A nanobody against a Flavobacterium response regulator: substitutions at a helix and strand surface

The target is a two-component response regulator from Flavobacterium, possibly one domain of a longer protein. Such proteins relay bacterial signals, typically by phosphorylation of a receiver domain. The binder is a nanobody, a single antibody domain that reaches its target mainly through three loops, CDR1 to CDR3. Both chains are numbered sequentially from the first residue shown, not by an antibody scheme.

Target sequence: MIIDDNEIDIFIASHVMLKHSFAENIIKYTDPKEALNYLIINQDDTTALPEVILLDIMMPLMNGFEFMENYEQLNNKIKKHCKVFIVSSTIDKEDLQRAEDDINVVGFQVKPIDHKFINSIS

Starting nanobody: QVQLQESGGGLVQAGGSLRLSCAAAGRTSSIDATGWFRQAPGKEREFVGTMFLSSGKTYYADSVKGRFIISRDNAKNTVYLQMNSLKPEDTAVYYCAAEQRLPRPGHIRHYWGQGTQVTVSS

Structure prediction before any mutation:
Amino acid sequence: MIIDDNEIDIFIASHVMLKHSFAENIIKYTDPKEALNYLIINQDDTTALPEVILLDIMMPLMNGFEFMENYEQLNNKIKKHCKVFIVSSTIDKEDLQRAEDDINVVGFQVKPIDHKFINSIS
Amino acid sequence: QVQLQESGGGLVQAGGSLRLSCAAAGRTSSIDATGWFRQAPGKEREFVGTMFLSSGKTYYADSVKGRFIISRDNAKNTVYLQMNSLKPEDTAVYYCAAEQRLPRPGHIRHYWGQGTQVTVSS
Repeated sequence: MIIDDNEIDIFIASHVMLKHSFAENIIKYTDPKEALNYLIINQDDTTALPEVILLDIMMPLMNGFEFMENYEQLNNKIKKHCKVFIVSSTIDKEDLQRAEDDINVVGFQVKPIDHKFINSIS
Repeated sequence: QVQLQESGGGLVQAGGSLRLSCAAAGRTSSIDATGWFRQAPGKEREFVGTMFLSSGKTYYADSVKGRFIISRDNAKNTVYLQMNSLKPEDTAVYYCAAEQRLPRPGHIRHYWGQGTQVTVSS
């Protein structure tokens, strides 16, 4: 799953993921609230859940850290199934530290997503 | 089921121009975006530019802005890359890439062409 308000960043990331045979199916959301609702509805059905979530920090209505505050309230089944990666255009020390401190966040990546990143998480 | 075929590559002198074509065949009615990536020898595949077909919005990598122009012919299901003021650094295999919307909300599929060689001599 890719959650990013920037349609071009989704386009780039999704082509890299599929090119390297990392994922067969991609779910995209430009609105983090719609992405969260999808996870809420499907949190008991692992066949409908993504294995990897790429979550952008800088989103106008709900930033990536606000998303993770809501994600924390979901059941343990989804938290064990999904691997959440925080994605950013730039490295900010506070953002990196906040991502590292979240037990549900597996990693932090600077855009654009490349095959080095995809290989590191497979 | 979509097939992408690039054409229009070749050898050109620095300062010259080429026009690449990306023809789409098959179930093309749900393609939301078509764009271009390139890969120079020994380098990673990099984003060049894309058009989101519904809005007509275009996005370009900084290295090609003002020199490359994406256009389309809907009657032919074809997207073009007009490459002007070519530099030796533009030498690469150019790949067409497309994003297809699937019937299930948020779900997408991606396609790659086979690539076309562009060589810019000094």

The site poses a mixed chemical problem. One part is a helical surface where the target's Ile8, Phe11 and Ile12 offer grease, bordered by Glu7, His15 and Lys19. Beside it runs a strand, Ile26 to Tyr29, whose backbone can hydrogen-bond with a binder loop. A binder must therefore cover nonpolar side chains while satisfying polar groups close by. In the starting model, the nanobody's framework and CDR2 lay largely against the helix, while CDR3 ran along the strand and back to His15.

No binding was measured here: both the structures and the verdicts on binding came from computed models of the complex. Each trial altered the best design so far, called the parent, and a substitution was kept only if it was predicted to improve on it.

1. Binding with Tyr59Arg was predicted to worsen. Tyr59, in CDR2, had hydrogen-bonded to the target's Glu7 and packed against Glu7 and Ile8. With arginine there, the model gave no dependable placement for the side chain. Arginine's positive charge might seem a good match for Glu7, but it lacks tyrosine's aromatic ring, which probably mattered beside Ile8. The parent kept Tyr59.

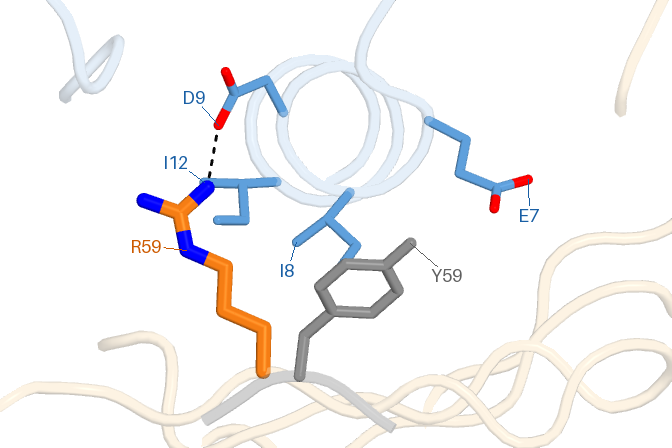
Tyr59Arg, with the old side chain in gray, the new one in orange, and the target's Glu7, Ile8, Asp9 and Ile12 in blue. Dashes in these pictures mark polar contacts in a single prediction; the text follows the consensus of the predictions, so the two can differ.

2. Binding after Gly106Ser was predicted to be far weaker. Gly106 sits in CDR3, where its backbone had hydrogen-bonded to the backbone of the target's Lys28. The serine variant had no reliably modelled position, so that contact could not be counted on. Serine is small and polar, so its bulk alone is not an obvious culprit; the contacts leave the size of the loss unexplained. Glycine stayed.

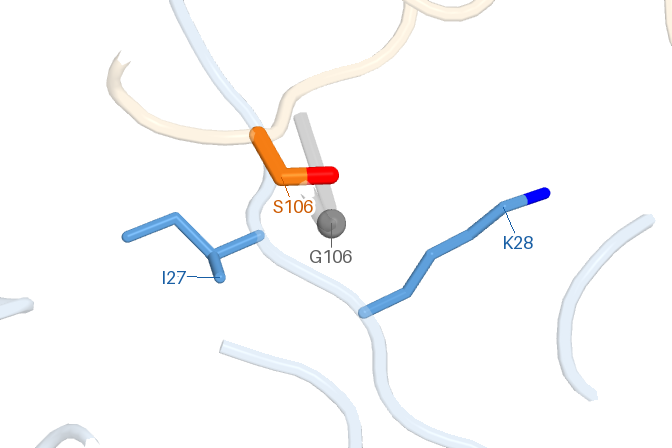
Gly106Ser, shown with the target's Ile27 and Lys28.

3. Gly106Pro — predicted call: far worse. The same CDR3 position, with its backbone link to the target's Lys28, now received proline. Again the modelled loop could not be placed with confidence. Proline has a rigid ring and no backbone N–H, so it was probably a poor substitute where the backbone itself made the contact. The parent was unchanged.

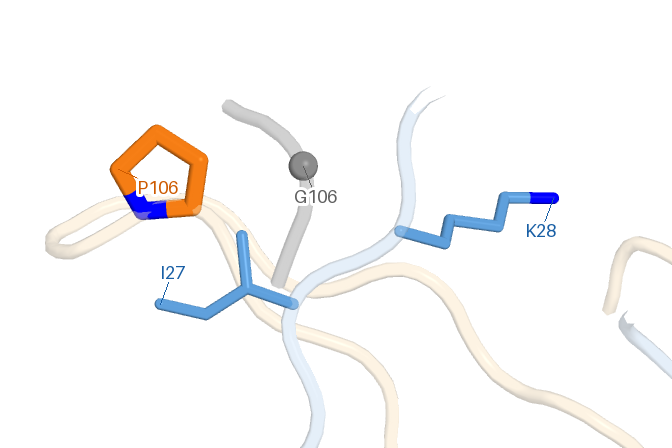
Gly106Pro, laid onto the earlier design's pose, with the target's Ile27 and Lys28.

4. Binding of the target by this binder after Gly106Leu was predicted to deteriorate greatly. Here a large nonpolar side chain replaced glycine beside the target's Lys28. The backbone hydrogen bond seen in the parent was not recovered in any trustworthy pose. Leucine brings grease but no side-chain hydrogen bond, which may suit this polar strand backbone badly. Gly106 was retained once more.

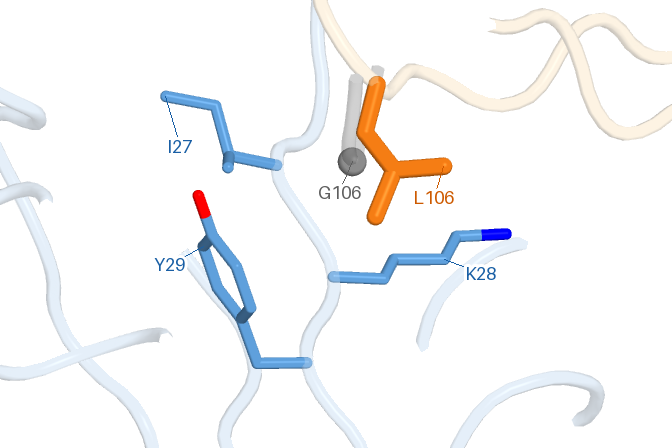
Gly106Leu, shown with the target's Ile27, Lys28 and Tyr29.

5. With Ala97Leu in place, predicted binding rose. Residue 97 lies at the start of CDR3. Alanine had touched the target's His15, whereas leucine packed against the target's Phe11. Some contacts elsewhere disappeared: those of the binder's Glu44 with His115 and Arg45 with Lys19, and a hydrogen bond from His110 to Ser14. The likeliest gain was the larger nonpolar side chain set against a nonpolar ring. Leu97 was carried forward into the new parent.

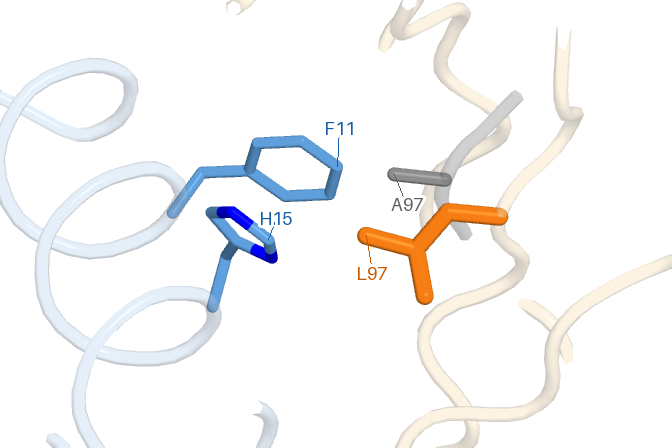
Ala97Leu, shown with the target's Phe11 and His15.

6. Binding with Ile108Thr was predicted to worsen severely. Ile108, in CDR3, had paired through its backbone with the target's Ile26 and packed against Ile26 and Lys28. Threonine kept the backbone pairing, and its side chain even added a hydrogen bond to the backbone of Ile26, but the packing on Ile26 was gone. The binder's His110 also lost its packing on His15. The inference is that the added polar contact did not repay the lost nonpolar one. Ile108 stayed.

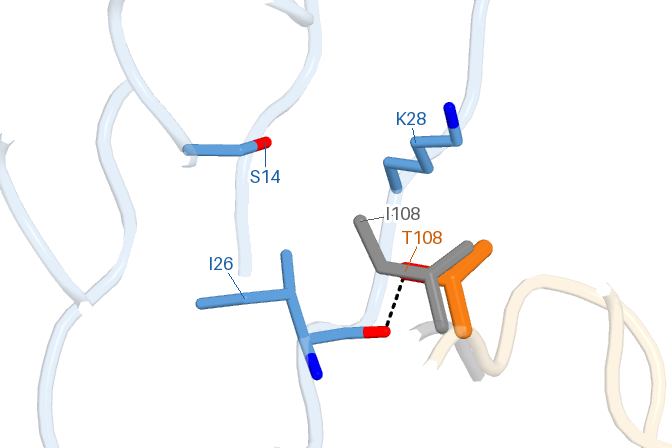
Ile108Thr, shown with the target's Ser14, Ile26 and Lys28.

7. Binding after Thr50Ile was predicted to be about the same. Thr50, in CDR2, packed against the target's Phe11, and isoleucine did likewise. Around it, the binder's Glu44 gained a salt bridge with Lys19 and His110 reached Phe11, while Ala33 and Phe52 lost their contacts with Phe11. Both side chains are branched and similar in size, which may be why the exchange mattered so little. With no improvement, Thr50 remained in the parent.

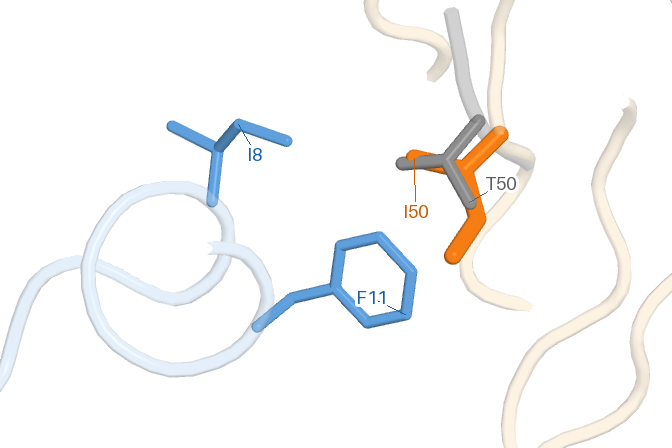
Thr50Ile, shown with the target's Ile8 and Phe11.

8. Gly106Asn — predicted call: better. The loop's backbone hydrogen bond with the target's Lys28 was preserved. The asparagine side chain added another to the backbone of Lys28 and packed against Tyr29. The binder's Glu44 and Arg45 also regained their contacts with His115 and Lys19. Asparagine's polar amide probably suited the exposed strand backbone, though serine's failure here shows that polarity alone was not enough. Asn106 joined Leu97 in the new parent.

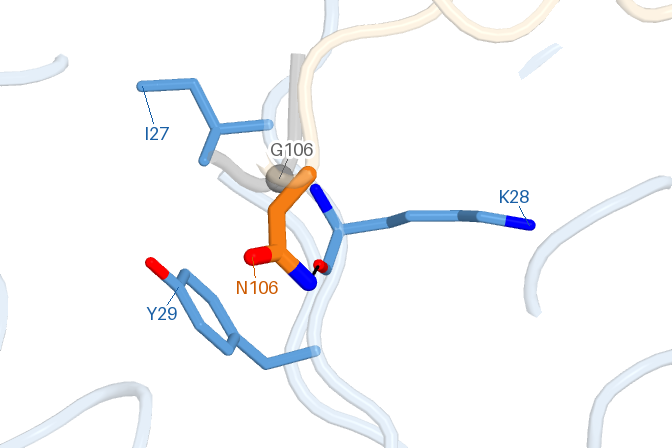
Gly106Asn, shown with the target's Ile27, Lys28 and Tyr29.

9. Binding of the target by this binder after Asn106Asp was predicted to deteriorate greatly. The change swapped asparagine's neutral amide for a carboxylate of nearly the same size. The parent's hydrogen bonds to the target's Lys28 and its packing on Tyr29 were no longer confidently modelled. Since size barely changed, the lost amide or the added negative charge is the probable cause, even with a lysine nearby. Asn106 was kept.

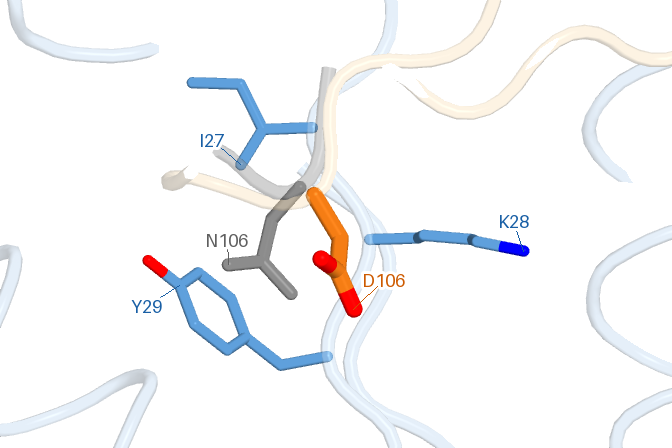
Asn106Asp, shown with the target's Ile27, Lys28 and Tyr29.

10. With Phe52Tyr in place, predicted binding fell sharply. Phe52, in CDR2, had packed against the target's Glu7, Ile8 and Phe11. Tyrosine keeps the aromatic ring and adds only a hydroxyl, yet the model no longer held a firm position for it. A plausible reason is that the polar hydroxyl was unwelcome in a largely nonpolar contact. The parent kept Phe52.

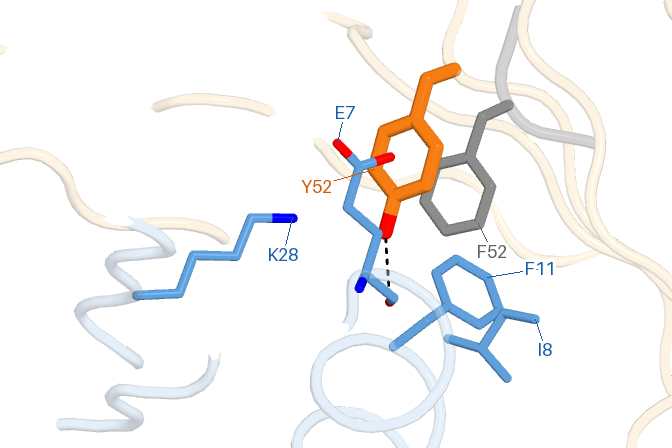
Phe52Tyr, shown with the target's Glu7, Ile8, Phe11 and Lys28.

11. Binding with Leu97Ala was predicted to worsen. This returned CDR3 position 97 to its original residue, now alongside Asn106. Leucine had packed against the target's Phe11; alanine made only marginal contact with it. The binder's Phe47 moved onto Phe11 and His110 regained a hydrogen bond to Ser14, but these did not make up the difference. Alanine is probably too small to cover the ring well. Leu97 stayed.

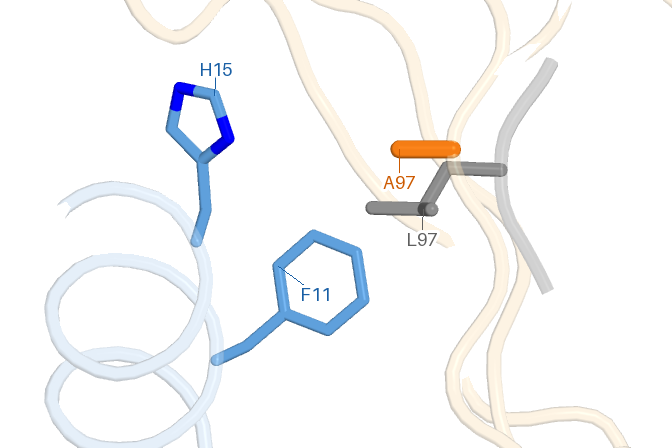
Leu97Ala, shown with the target's Phe11 and His15.

12. Binding after Arg109Ser was predicted to be stronger. Arg109, in CDR3, had made little of its position, with only a glancing contact to the target's Asn25. The serine side chain formed a hydrogen bond to the backbone of Glu24, and the binder's Leu102 came to pack against Asn25. A short polar side chain seems to have fitted this loop better than a long charged one. Ser109 was carried forward with Leu97 and Asn106.

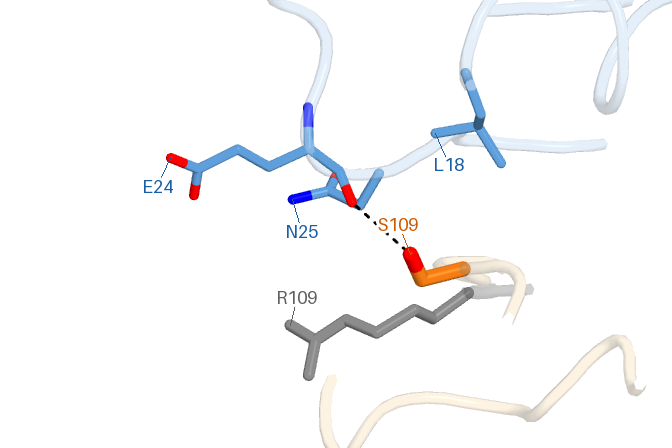
Arg109Ser, shown with the target's Leu18, Glu24 and Asn25.

13. Ser109Phe — predicted call: far worse. The same position now received a large aromatic side chain. Phenylalanine's side chain cannot form the hydrogen bond that serine had made to the backbone of the target's Glu24, and no credible pose emerged for it. Its bulk and lack of polar groups are the likely problem at this loop. Ser109 remained.

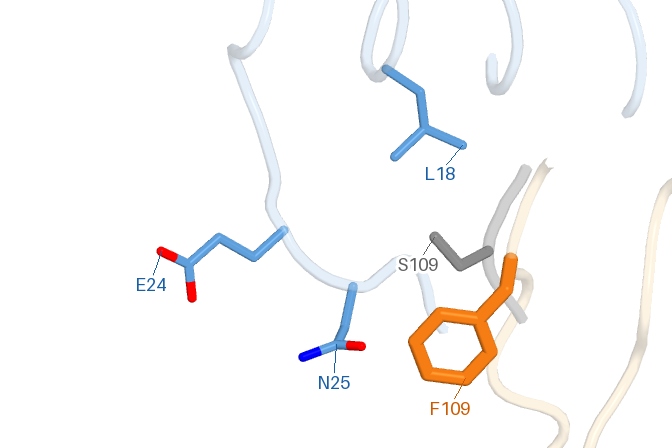
Ser109Phe, shown with the target's Leu18, Glu24 and Asn25.

14. Binding of the target by this binder after His110Asp was predicted to remain comparable. His110, in CDR3, had packed against the target's Ser14, His15 and Leu18. Aspartate kept contact with His15 and Leu18 and added a hydrogen bond to His15. Nearby, the binder's Leu97 and Glu99 gained contacts with His15, while Phe37 and Trp112 lost theirs. Exchanging packing for a polar contact seems to have roughly balanced out. His110 was kept.

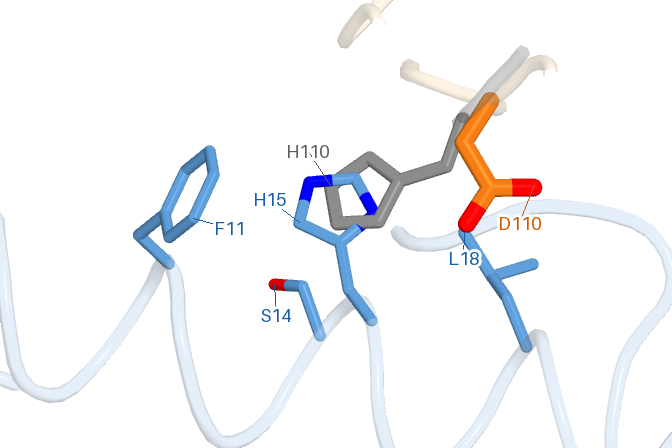
His110Asp, shown with the target's Phe11, Ser14, His15 and Leu18.

15. With Phe52Asn in place, predicted binding dropped steeply. This was a second test of the CDR2 position that faces the target's Glu7, Ile8 and Phe11. Asparagine is smaller, polar and not aromatic, and the model could not place it securely. As with tyrosine, a polar group probably sat poorly against this greasy patch, this time without a ring to cover it. Phe52 stayed.

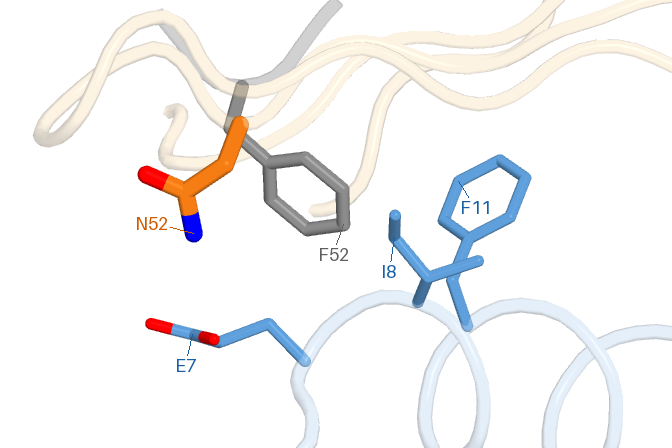
Phe52Asn, shown with the target's Glu7, Ile8 and Phe11.

16. Binding with Ser55Arg was predicted to hold level. Ser55 lies in CDR2 but had no lasting contact with the target, and neither did the arginine that replaced it. A longer, positively charged side chain evidently found no stable partner, so the flat outcome is unsurprising. Ser55 was left in place.

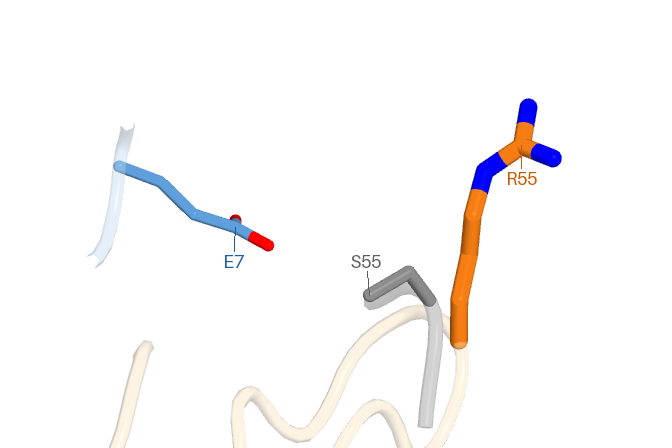
Ser55Arg, shown with the target's Glu7.

The best design was therefore the parent from trial 12, which carries Ala97Leu/Gly106Asn/Arg109Ser and is predicted to bind far better than the starting nanobody.

Final nanobody: QVQLQESGGGLVQAGGSLRLSCAAAGRTSSIDATGWFRQAPGKEREFVGTMFLSSGKTYYADSVKGRFIISRDNAKNTVYLQMNSLKPEDTAVYYCLAEQRLPRPNHISHYWGQGTQVTVSS

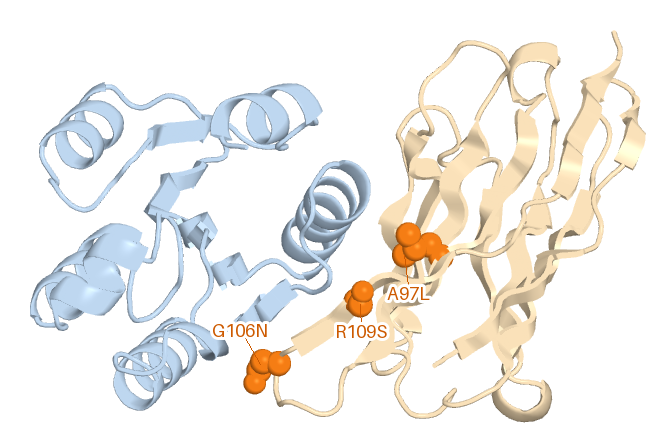
The whole final complex, with the target in pale blue, the binder in pale orange, and the side chains that differ from the start as orange spheres.

The predictions favor a binder that treats this target as two adjoining surfaces. Over the helix, they favor nonpolar cover for Ile8 and Phe11. Phenylalanine at binder position 52 was the clearest case, since both tyrosine and asparagine were predicted to be far worse. Leucine at 97 was favored over alanine in both directions of the exchange. Tyrosine at 59, which joins an aromatic ring to a hydrogen bond with Glu7, was favored over arginine. Position 50 was more tolerant, accepting threonine or isoleucine.

Along the strand, the predictions favor keeping the backbone pairing with Ile26 and Lys28 and choosing side chains that support it. Isoleucine at 108 was favored for its packing, and threonine's extra hydrogen bond was no substitute. Position 106 was the most exacting: asparagine was favored over glycine, while serine, proline, leucine and aspartate all did far worse, so neither small size nor polarity is a sufficient guide. At 109, beside Glu24, a small polar serine was favored over arginine and especially over phenylalanine.

What the predictions advise against, then, is polar groups pushed into the Ile8 and Phe11 patch, bulky nonpolar side chains at 106 or 109, and a negative charge at 106. Position 110 accepted histidine or aspartate against His15, and position 55 offered no contact to build on. Whether the final nanobody binds at all remains a question for experiment.